A tyrosine of the target, RNA polymerase factor sigma C, stands out in this site: the last helix and tail of a 63-residue minibinder gather around its ring. No one has measured binding here, and every structure and outcome is a computed prediction.

Target sequence: MDELTVEAFEIEDKELLIDEIMNKYGQEVLQLVYSYVNNKEVAEDLTQDIFVKCYKSLHTYKGKSNVKTWLWRIAINQCKDYMKSWYNKKVIVTEDEAAYIGVQNDSVEQTVIQNAKDRELASAVMNLPIKYREVIYLFYYEELSIKEIAIVIEVKENTIKTRLKKAKELLKKGLEE

Starting binder: SDDDDDDDLSPEEKARIRALRERIKKRISKWTTQSLLNAFQRVELFFARLLRGAKNGNFELLR

Predicted complex (target, then binder):
Amino acid sequence: MDELTVEAFEIEDKELLIDEIMNKYGQEVLQLVYSYVNNKEVAEDLTQDIFVKCYKSLHTYKGKSNVKTWLWRIAINQCKDYMKSWYNKKVIVTEDEAAYIGVQNDSVEQTVIQNAKDRELASAVMNLPIKYREVIYLFYYEELSIKEIAIVIEVKENTIKTRLKKAKELLKKGLEE
Amino acid sequence: SDDDDDDDLSPEEKARIRALRERIKKRISKWTTQSLLNAFQRVELFFARLLRGAKNGNFELLR
């Protein structure tokens, strides 16, 4: 099935449907999650949780948006919930390990070694605050329109435009020596 | 409050979810180990290209 439709969700075999969703969107979801959490092991674990939630939520899809937009909302909400939970847990449990914030740096260190310059540049983008990094990723990597991004991350179009402008300024500033 | 969702699941539903997690793990393993550029490396390459465009003022080339 080249495209998933509302009629596909009327199929009684949920196991076949979820497998088709994973085949079509799975790698993109993993990449999306990685752009949020900047940690490969976390991205793998969270992607599992996202598809389990997708499976449990299949009956709730009403066709108000296309399947990708519906799935992206699930994925991004899970990422943001994780990041809020991680921050709270870190503040309470790992205060001493706060200076050991290797999580951000660890995901860069686990990247491809073939081109050290590429790795350094990717790290700079990964160090952007999430509100800027997510709009850059969605707009440029996934080529979503401002309207589509507004639906997916649940912010107003004008806020997205402002965040994109600021994100580009921060990236350009970080490159100047 | 949503922490109690698993308590309502039948043994059969729990088994289906466990099997699903194994299928998900298998796919993730393929995406992270198989290609010349795995899923993570593609994001990193894109970010590197984005920053090169930023240095030259060419964000529009990426759209």

That tyrosine is target Tyr140. Every mutation is made in the binder, and each variant is compared with the parent, the best design so far.

## Variant 1

Binder Leu50 rests against target Ile136, Tyr140 and Leu171. Should Leu50→Ile be considered a gain-of-binding mutation?

Result: No, predicted binding is about the same, and the parent stays. Isoleucine gives up Leu171 but keeps the other partners, which probably suffices on this hydrophobic patch.

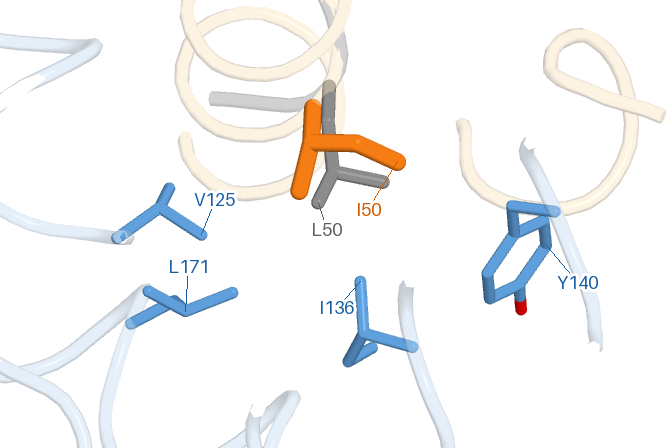
Leu50→Ile, with the old side chain gray, the new one orange, and target Val125, Ile136, Tyr140 and Leu171 blue. Dashes in these pictures mark polar contacts in a single prediction; the text follows the consensus of the predictions, so the two can differ.

## Variant 2

Binder Trp31 covers target Gly26, Gln27 and Leu30, while Leu51 meets target Leu121, Leu171 and Leu175. Do Trp31→Tyr and Leu51→Ala make the binder stick better?

Result: No, modelled binding stays roughly where it was. Tyrosine covers the same patch, suggesting that another large ring can serve. Alanine reaches only Leu121, at no evident net cost.

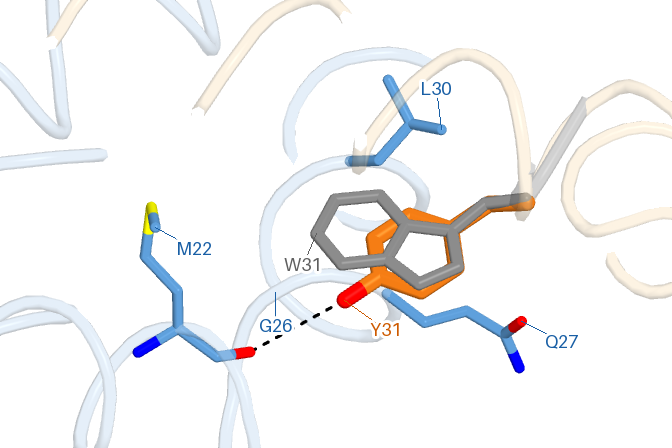
Trp31→Tyr beside target Met22, Gly26, Gln27 and Leu30.

## Variant 3

Binder Arg63 lies on target Phe139 and Tyr140 and hydrogen-bonds to the backbone of target Glu143. Before Arg63→Phe goes on the order sheet, does it hurt binding?

Result: No, it is predicted to be essentially neutral. Phenylalanine trades those partners for target Lys168, so the terminal arginine probably contributes little.

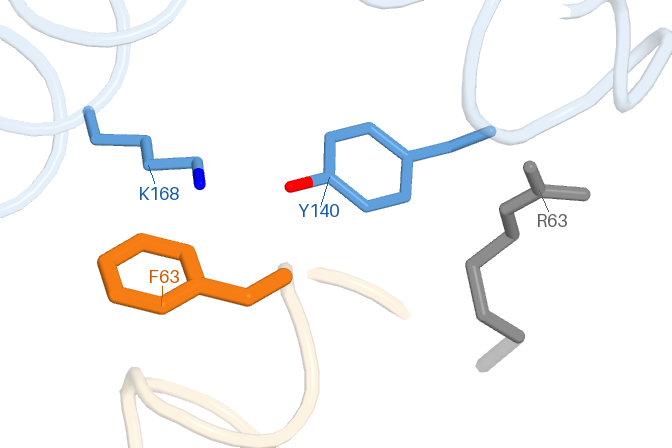
Arg63→Phe near target Tyr140 and Lys168, with the old binder laid onto the new pose.

## Variant 4

Binder Arg21 forms a salt bridge with target Asp49 and touches Val52, while binder Leu62 grazes target Tyr140 and Glu143. Do Arg21→Phe and Leu62→Tyr reduce affinity?

Result: Yes, predicted affinity falls, and the parent stays. Phenylalanine settles on target Gln48, and tyrosine finds no lasting partner. The lost salt bridge is a plausible cause, though neither mutation is tested alone.

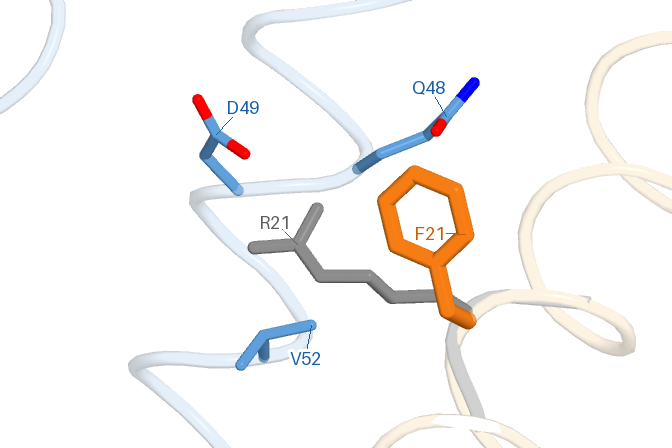
Arg21→Phe beside target Gln48, Asp49 and Val52.

## Variant 5

Binder Arg52 pairs with the charge of target Asp118 and leans on Leu121. Does Arg52→Lys count as a gain in binding?

Result: No, the computed effect is neutral. Lysine, also long and positive, preserves both interactions.

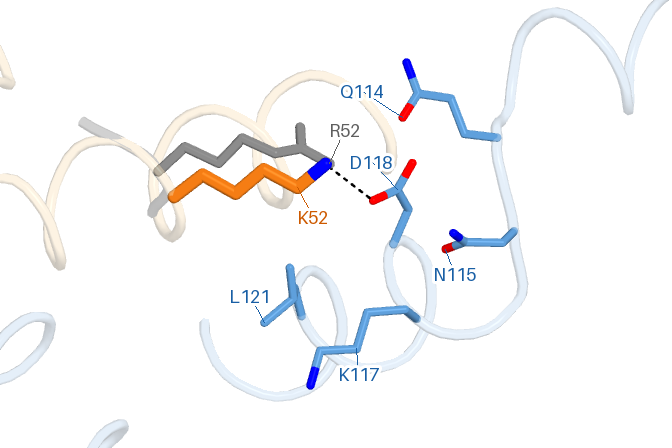
Arg52→Lys near target Lys117, Asp118 and Leu121.

## Variant 6

Binder Phe40 sits among target Leu30, Tyr34, Lys40, Ala43 and Glu44, and binder Arg63 meets target Phe139, Tyr140 and Glu143. Would Phe40→Tyr with Arg63→Tyr tighten the grip?

Result: No, predicted binding hardly moves. Binder Tyr40 keeps most of the packing and hydrogen-bonds to target Glu44 and the Lys40 backbone, while binder Tyr63 disengages. The new bonds may merely replace bonds to water.

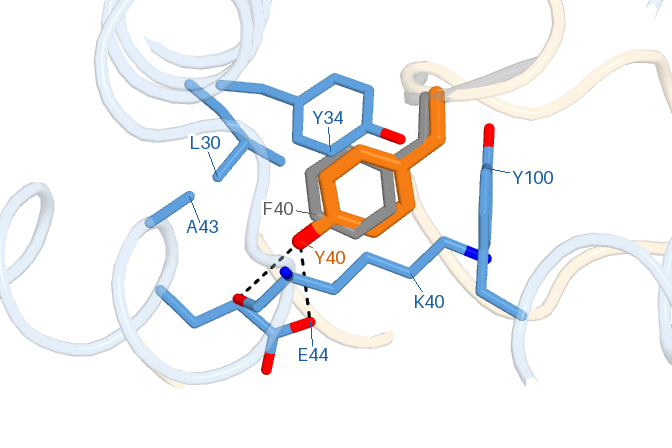
Phe40→Tyr among target Leu30, Tyr34, Lys40, Ala43 and Glu44.

## Variant 7

Binder Arg27 forms a salt bridge with target Asp19 and contacts Met22 and Asn23, while binder Trp31 covers target Gly26, Gln27 and Leu30. Would ordering Arg27→Trp with Trp31→Asn mean weaker binding?

Result: No, the pair is modelled as essentially neutral. Asparagine loses touch and the salt bridge goes, but the new tryptophan covers target Met22, Gly26 and Leu30 and hydrogen-bonds to Asn23. It probably stands in for the ring removed a turn away.

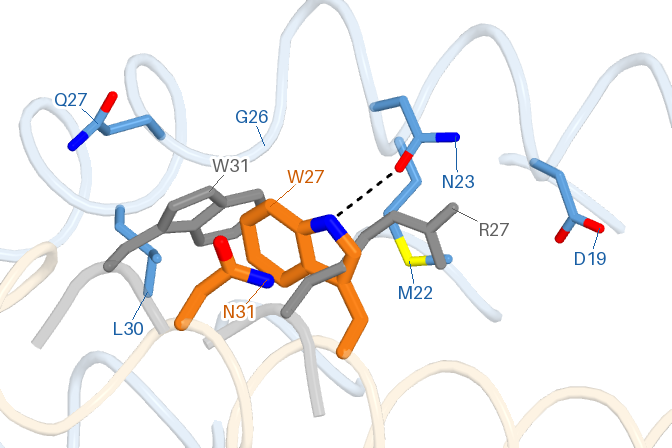
Arg27→Trp and Trp31→Asn along target Asp19, Met22, Asn23, Gly26, Gln27 and Leu30.

## Variant 8

Binder Arg16 only brushes target Glu15 and Tyr55. Does Arg16→Lys lower affinity?

Result: No, expected affinity is much the same. Lysine stays just as peripheral and carries the same charge, which likely explains this.

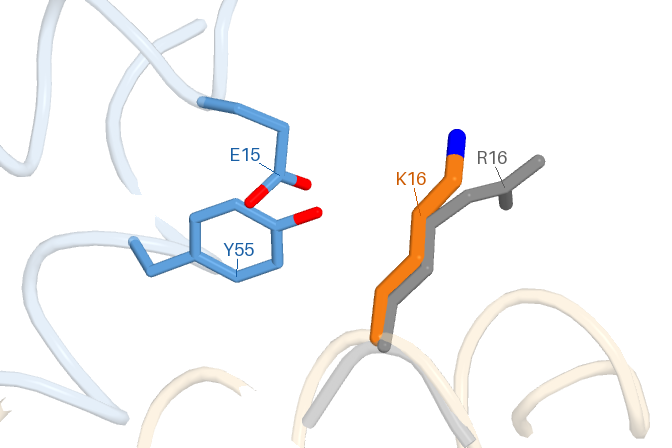
Arg16→Lys near target Glu15 and Tyr55.

## Variant 9

Binder Phe47 presses against target Ala122, Val125, Met126 and Tyr137. Is Phe47→Val a gain-of-binding mutation?

Result: Yes, predicted binding improves, and this variant becomes the parent. The binder shifts, putting valine against target Asp118 and Leu121. Binder Trp31 gains target Met22, Thr47 and Phe51, while binder Ala39 leaves target Gln27 and Gln31. Removing the bulky ring may let the binder seat better around Trp31.

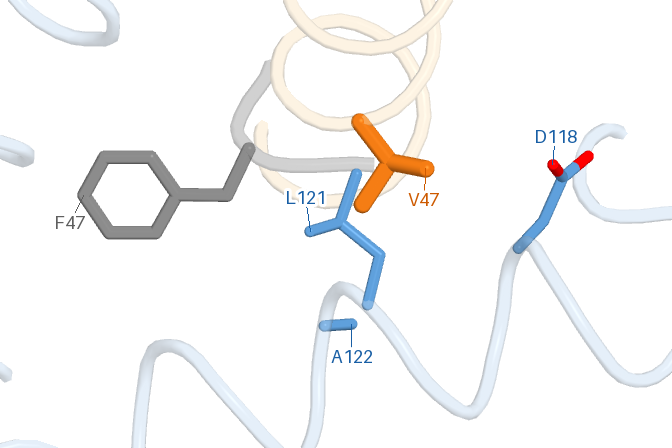
Phe47→Val near target Asp118, Leu121 and Ala122, with the old binder laid onto the new pose.

## Variant 10

Binder Gln41 has no stable partner on the target. Does Gln41→Glu help the binder stick?

Result: No, computed binding stays about level. Glutamate is equally unengaged, so its charge apparently has little to act on.

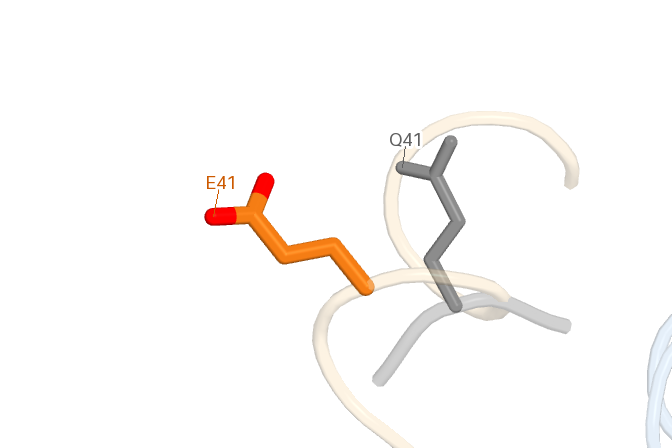
Gln41→Glu, with no target residue close enough to draw.

## Variant 11

In this parent, binder Glu44 touches target Ile113, and binder Leu51 skims target Leu121. Before they are ordered, do Glu44→Lys and Leu51→Lys harm binding?

Result: No, together they are predicted to be neutral. Binder Lys44 only grazes target Val112, while binder Lys51 forms a salt bridge with target Asp118. Gain and loss may cancel, or both may matter little in this pose.

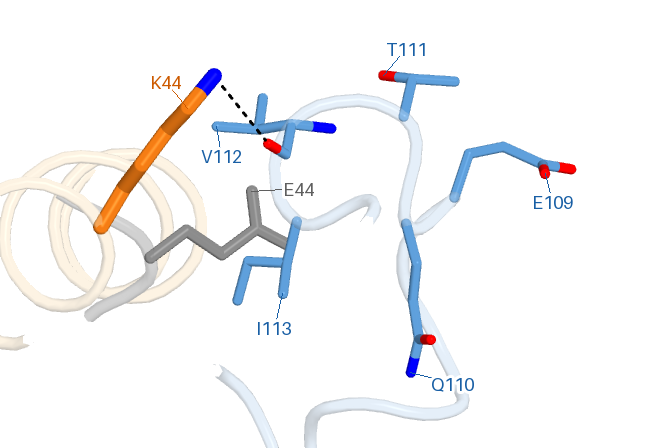
Glu44→Lys near target Thr111, Val112 and Ile113.

## Variant 12

Binder Trp31 now spans target Met22, Gly26, Gln27, Thr47 and Phe51. Does Trp31→His reduce affinity?

Result: Yes, predicted affinity drops sharply, and the parent stays. Histidine keeps only a faint contact with target Gln27. This smaller, more polar ring probably cannot cover the patch. The replacements tolerated in the earlier pose both left a large aromatic there, as binder Tyr31 or Trp27.

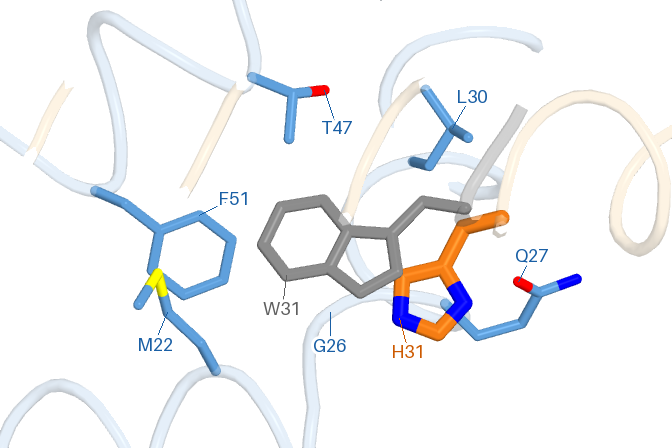
Trp31→His facing target Met22, Gly26, Gln27, Leu30, Thr47 and Phe51.

## Variant 13

Binder Lys25 leans on target Gln48, and binder Val43 just reaches target Ala122 and Tyr141. Do Lys25→His and Val43→Leu add up to a gain?

Result: No, modelled binding is about unchanged. Histidine nearly lets go of Gln48, while the longer leucine meets target Arg119 and Ala122, perhaps an even trade.

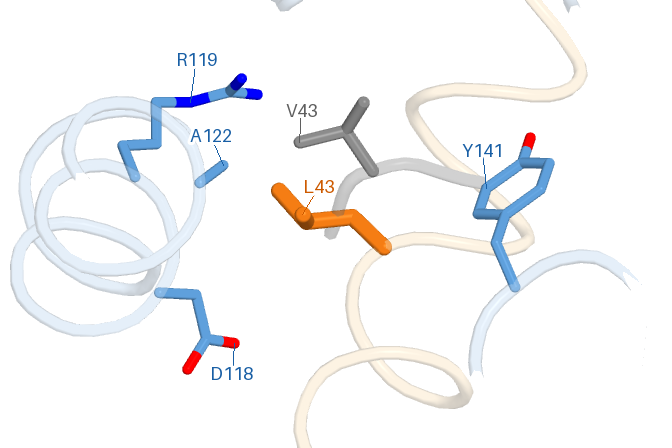
Val43→Leu near target Asp118, Arg119, Ala122 and Tyr141.

## Variant 14

Binder Phe40 now lies against target Glu109 and Gln110. Does Phe40→Tyr alone make the binder hold on better?

Result: No, predicted binding remains close to the parent's. Tyrosine merely brushes target Val112, suggesting that this position bears little load in this pose.

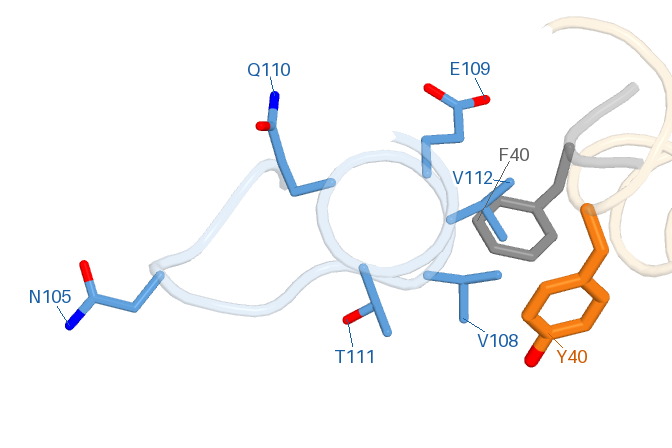
Phe40→Tyr near target Val108, Glu109, Gln110 and Val112.

## Variant 15

Binder Ile24 nestles against target Met22, Gln48 and Phe51, while Leu36, in a binder loop, has no regular partner. Would binding suffer in a design ordered with Ile24→Ala and Leu36→Pro?

Result: No, predicted binding improves greatly, and this variant becomes the parent. Alanine only skims the isoleucine's partners, and proline makes no steady contact. The binder shifts again: its Gln34 hydrogen-bonds to target Gln27, and its Ala39 regains target Gln27 and a backbone hydrogen bond to target Gln31. Alanine may allow a closer approach and proline may stiffen the loop, but their effects cannot be separated.

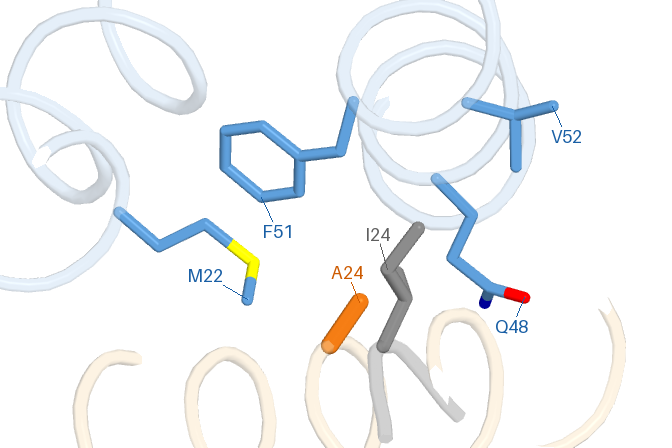
Ile24→Ala beside target Met22, Gln48, Phe51 and Val52.

## Variant 16

Binder Ala54 tucks against target Leu171 and Leu175. Does Ala54→Asp weaken affinity?

Result: Yes, computed affinity falls, and the parent stays. Aspartate holds neither leucine, binder Leu50 loses target Leu171, and binder Phe59 loses target Tyr140. A charge is probably unwelcome against this nonpolar surface.

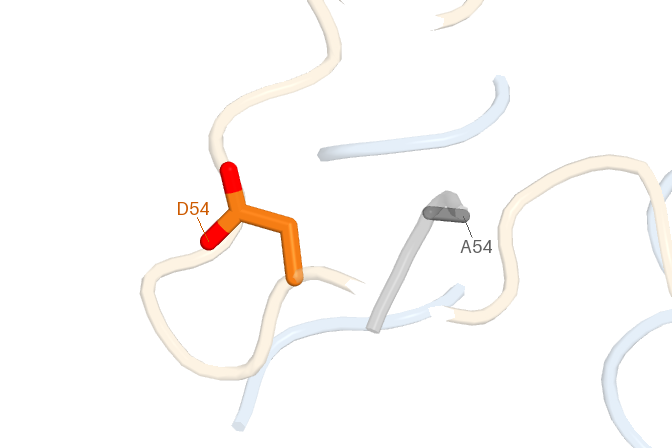
Ala54→Asp, with the old binder laid onto the new pose and no target residue close enough to draw.

## Variant 17

Binder Glu44 now hydrogen-bonds to target Tyr34, forms a salt bridge with target Lys40, and touches Val108, Thr111 and Val112. Binder Phe59 rests on target Tyr140 and Lys168. Should Glu44→Tyr with Phe59→Gln be considered a gain-of-binding variant?

Result: No, it is predicted to bind far more weakly, and the parent stays. The pose changes, tyrosine lands on target Ala122 and Val125, and glutamine comes free. Binder Ala39 also loses its hydrogen bond to target Gln31. The lost polar network, the lost ring or both could be responsible.

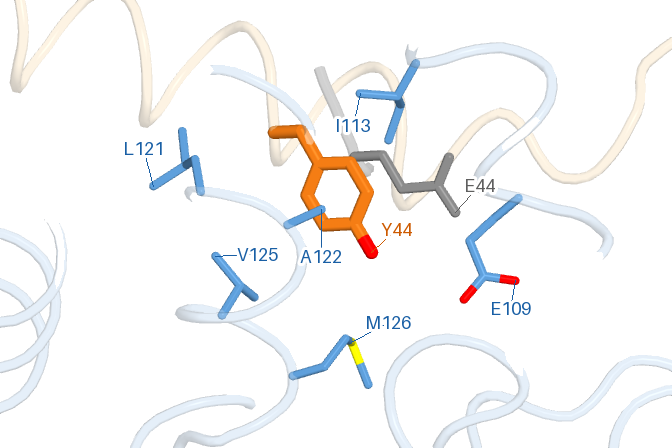
Glu44→Tyr near target Leu121, Ala122, Val125 and Met126, with the old binder laid onto the new pose.

## Variant 18

In the parent, binder Phe59 still rests on target Tyr140 and Lys168. Does Phe59→Trp make the binder stick better?

Result: No, expected binding stays roughly level. Tryptophan keeps both partners and adds target Leu171, so phenylalanine seems large enough already.

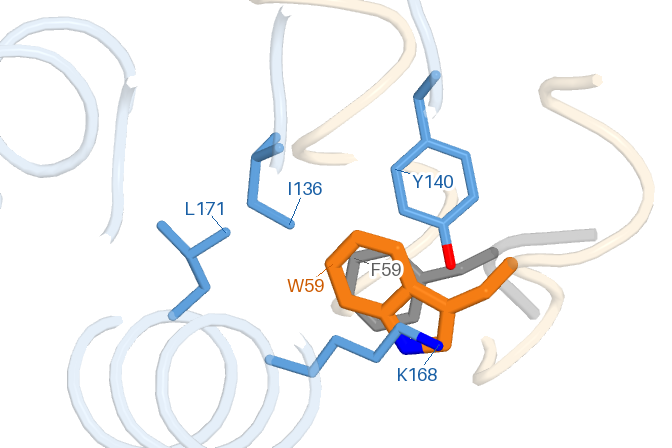
Phe59→Trp beside target Ile136, Tyr140, Lys168 and Leu171.

## Variant 19

Binder Ile28 fits against target Glu44 and Thr47. Before Ile28→Arg is ordered, does it hurt binding?

Result: Yes, predicted binding suffers badly, and the parent stays. The binder can no longer be placed with confidence, so contacts cannot explain the loss. A long, charged side chain may simply not fit here, despite the nearby glutamate.

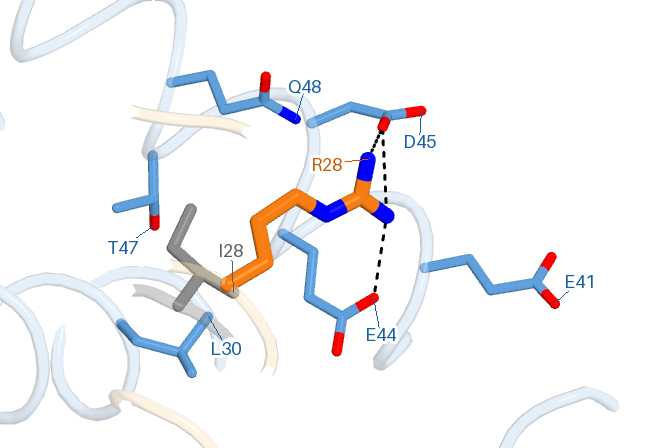
Ile28→Arg near target Leu30, Glu44, Thr47 and Gln48.

## What this target wants

The best design is variant 15, carrying Ile24→Ala, Leu36→Pro and Phe47→Val. It is predicted to bind far better than the starting binder, with a confidently modelled interface.

Final binder: SDDDDDDDLSPEEKARIRALRERAKKRISKWTTQSPLNAFQRVELFVARLLRGAKNGNFELLR

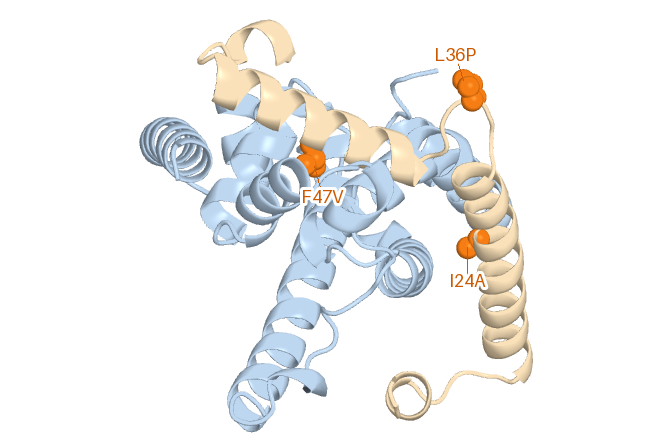
The final complex, with the target pale blue, the binder pale orange and the mutated side chains as orange spheres.

On the binder's second helix, the predictions favor a large aromatic, Trp31, over target Met22, Gly26, Leu30 and Phe51, with a compact hydrophobic residue at binder position 28. Binder Arg21 is probably worth keeping opposite target Asp49.

On the third helix and tail, they favor nonpolar side chains at binder positions 47, 50 and 54, facing the surface formed by target Val125, Ile136, Leu171 and Leu175. Binder Glu44, beside target Tyr34 and Lys40, and an aromatic at binder position 59, on target Tyr140, also look worth keeping in the final pose, though they are removed from it only together.

More bulk is not reliably better. Both predicted gains involve smaller side chains and a reseated binder: valine at 47, then alanine at 24 together with proline at 36. The predictions argue against histidine at 31, arginine at 28 and aspartate at 54, and offer little for conservative swaps at the rim.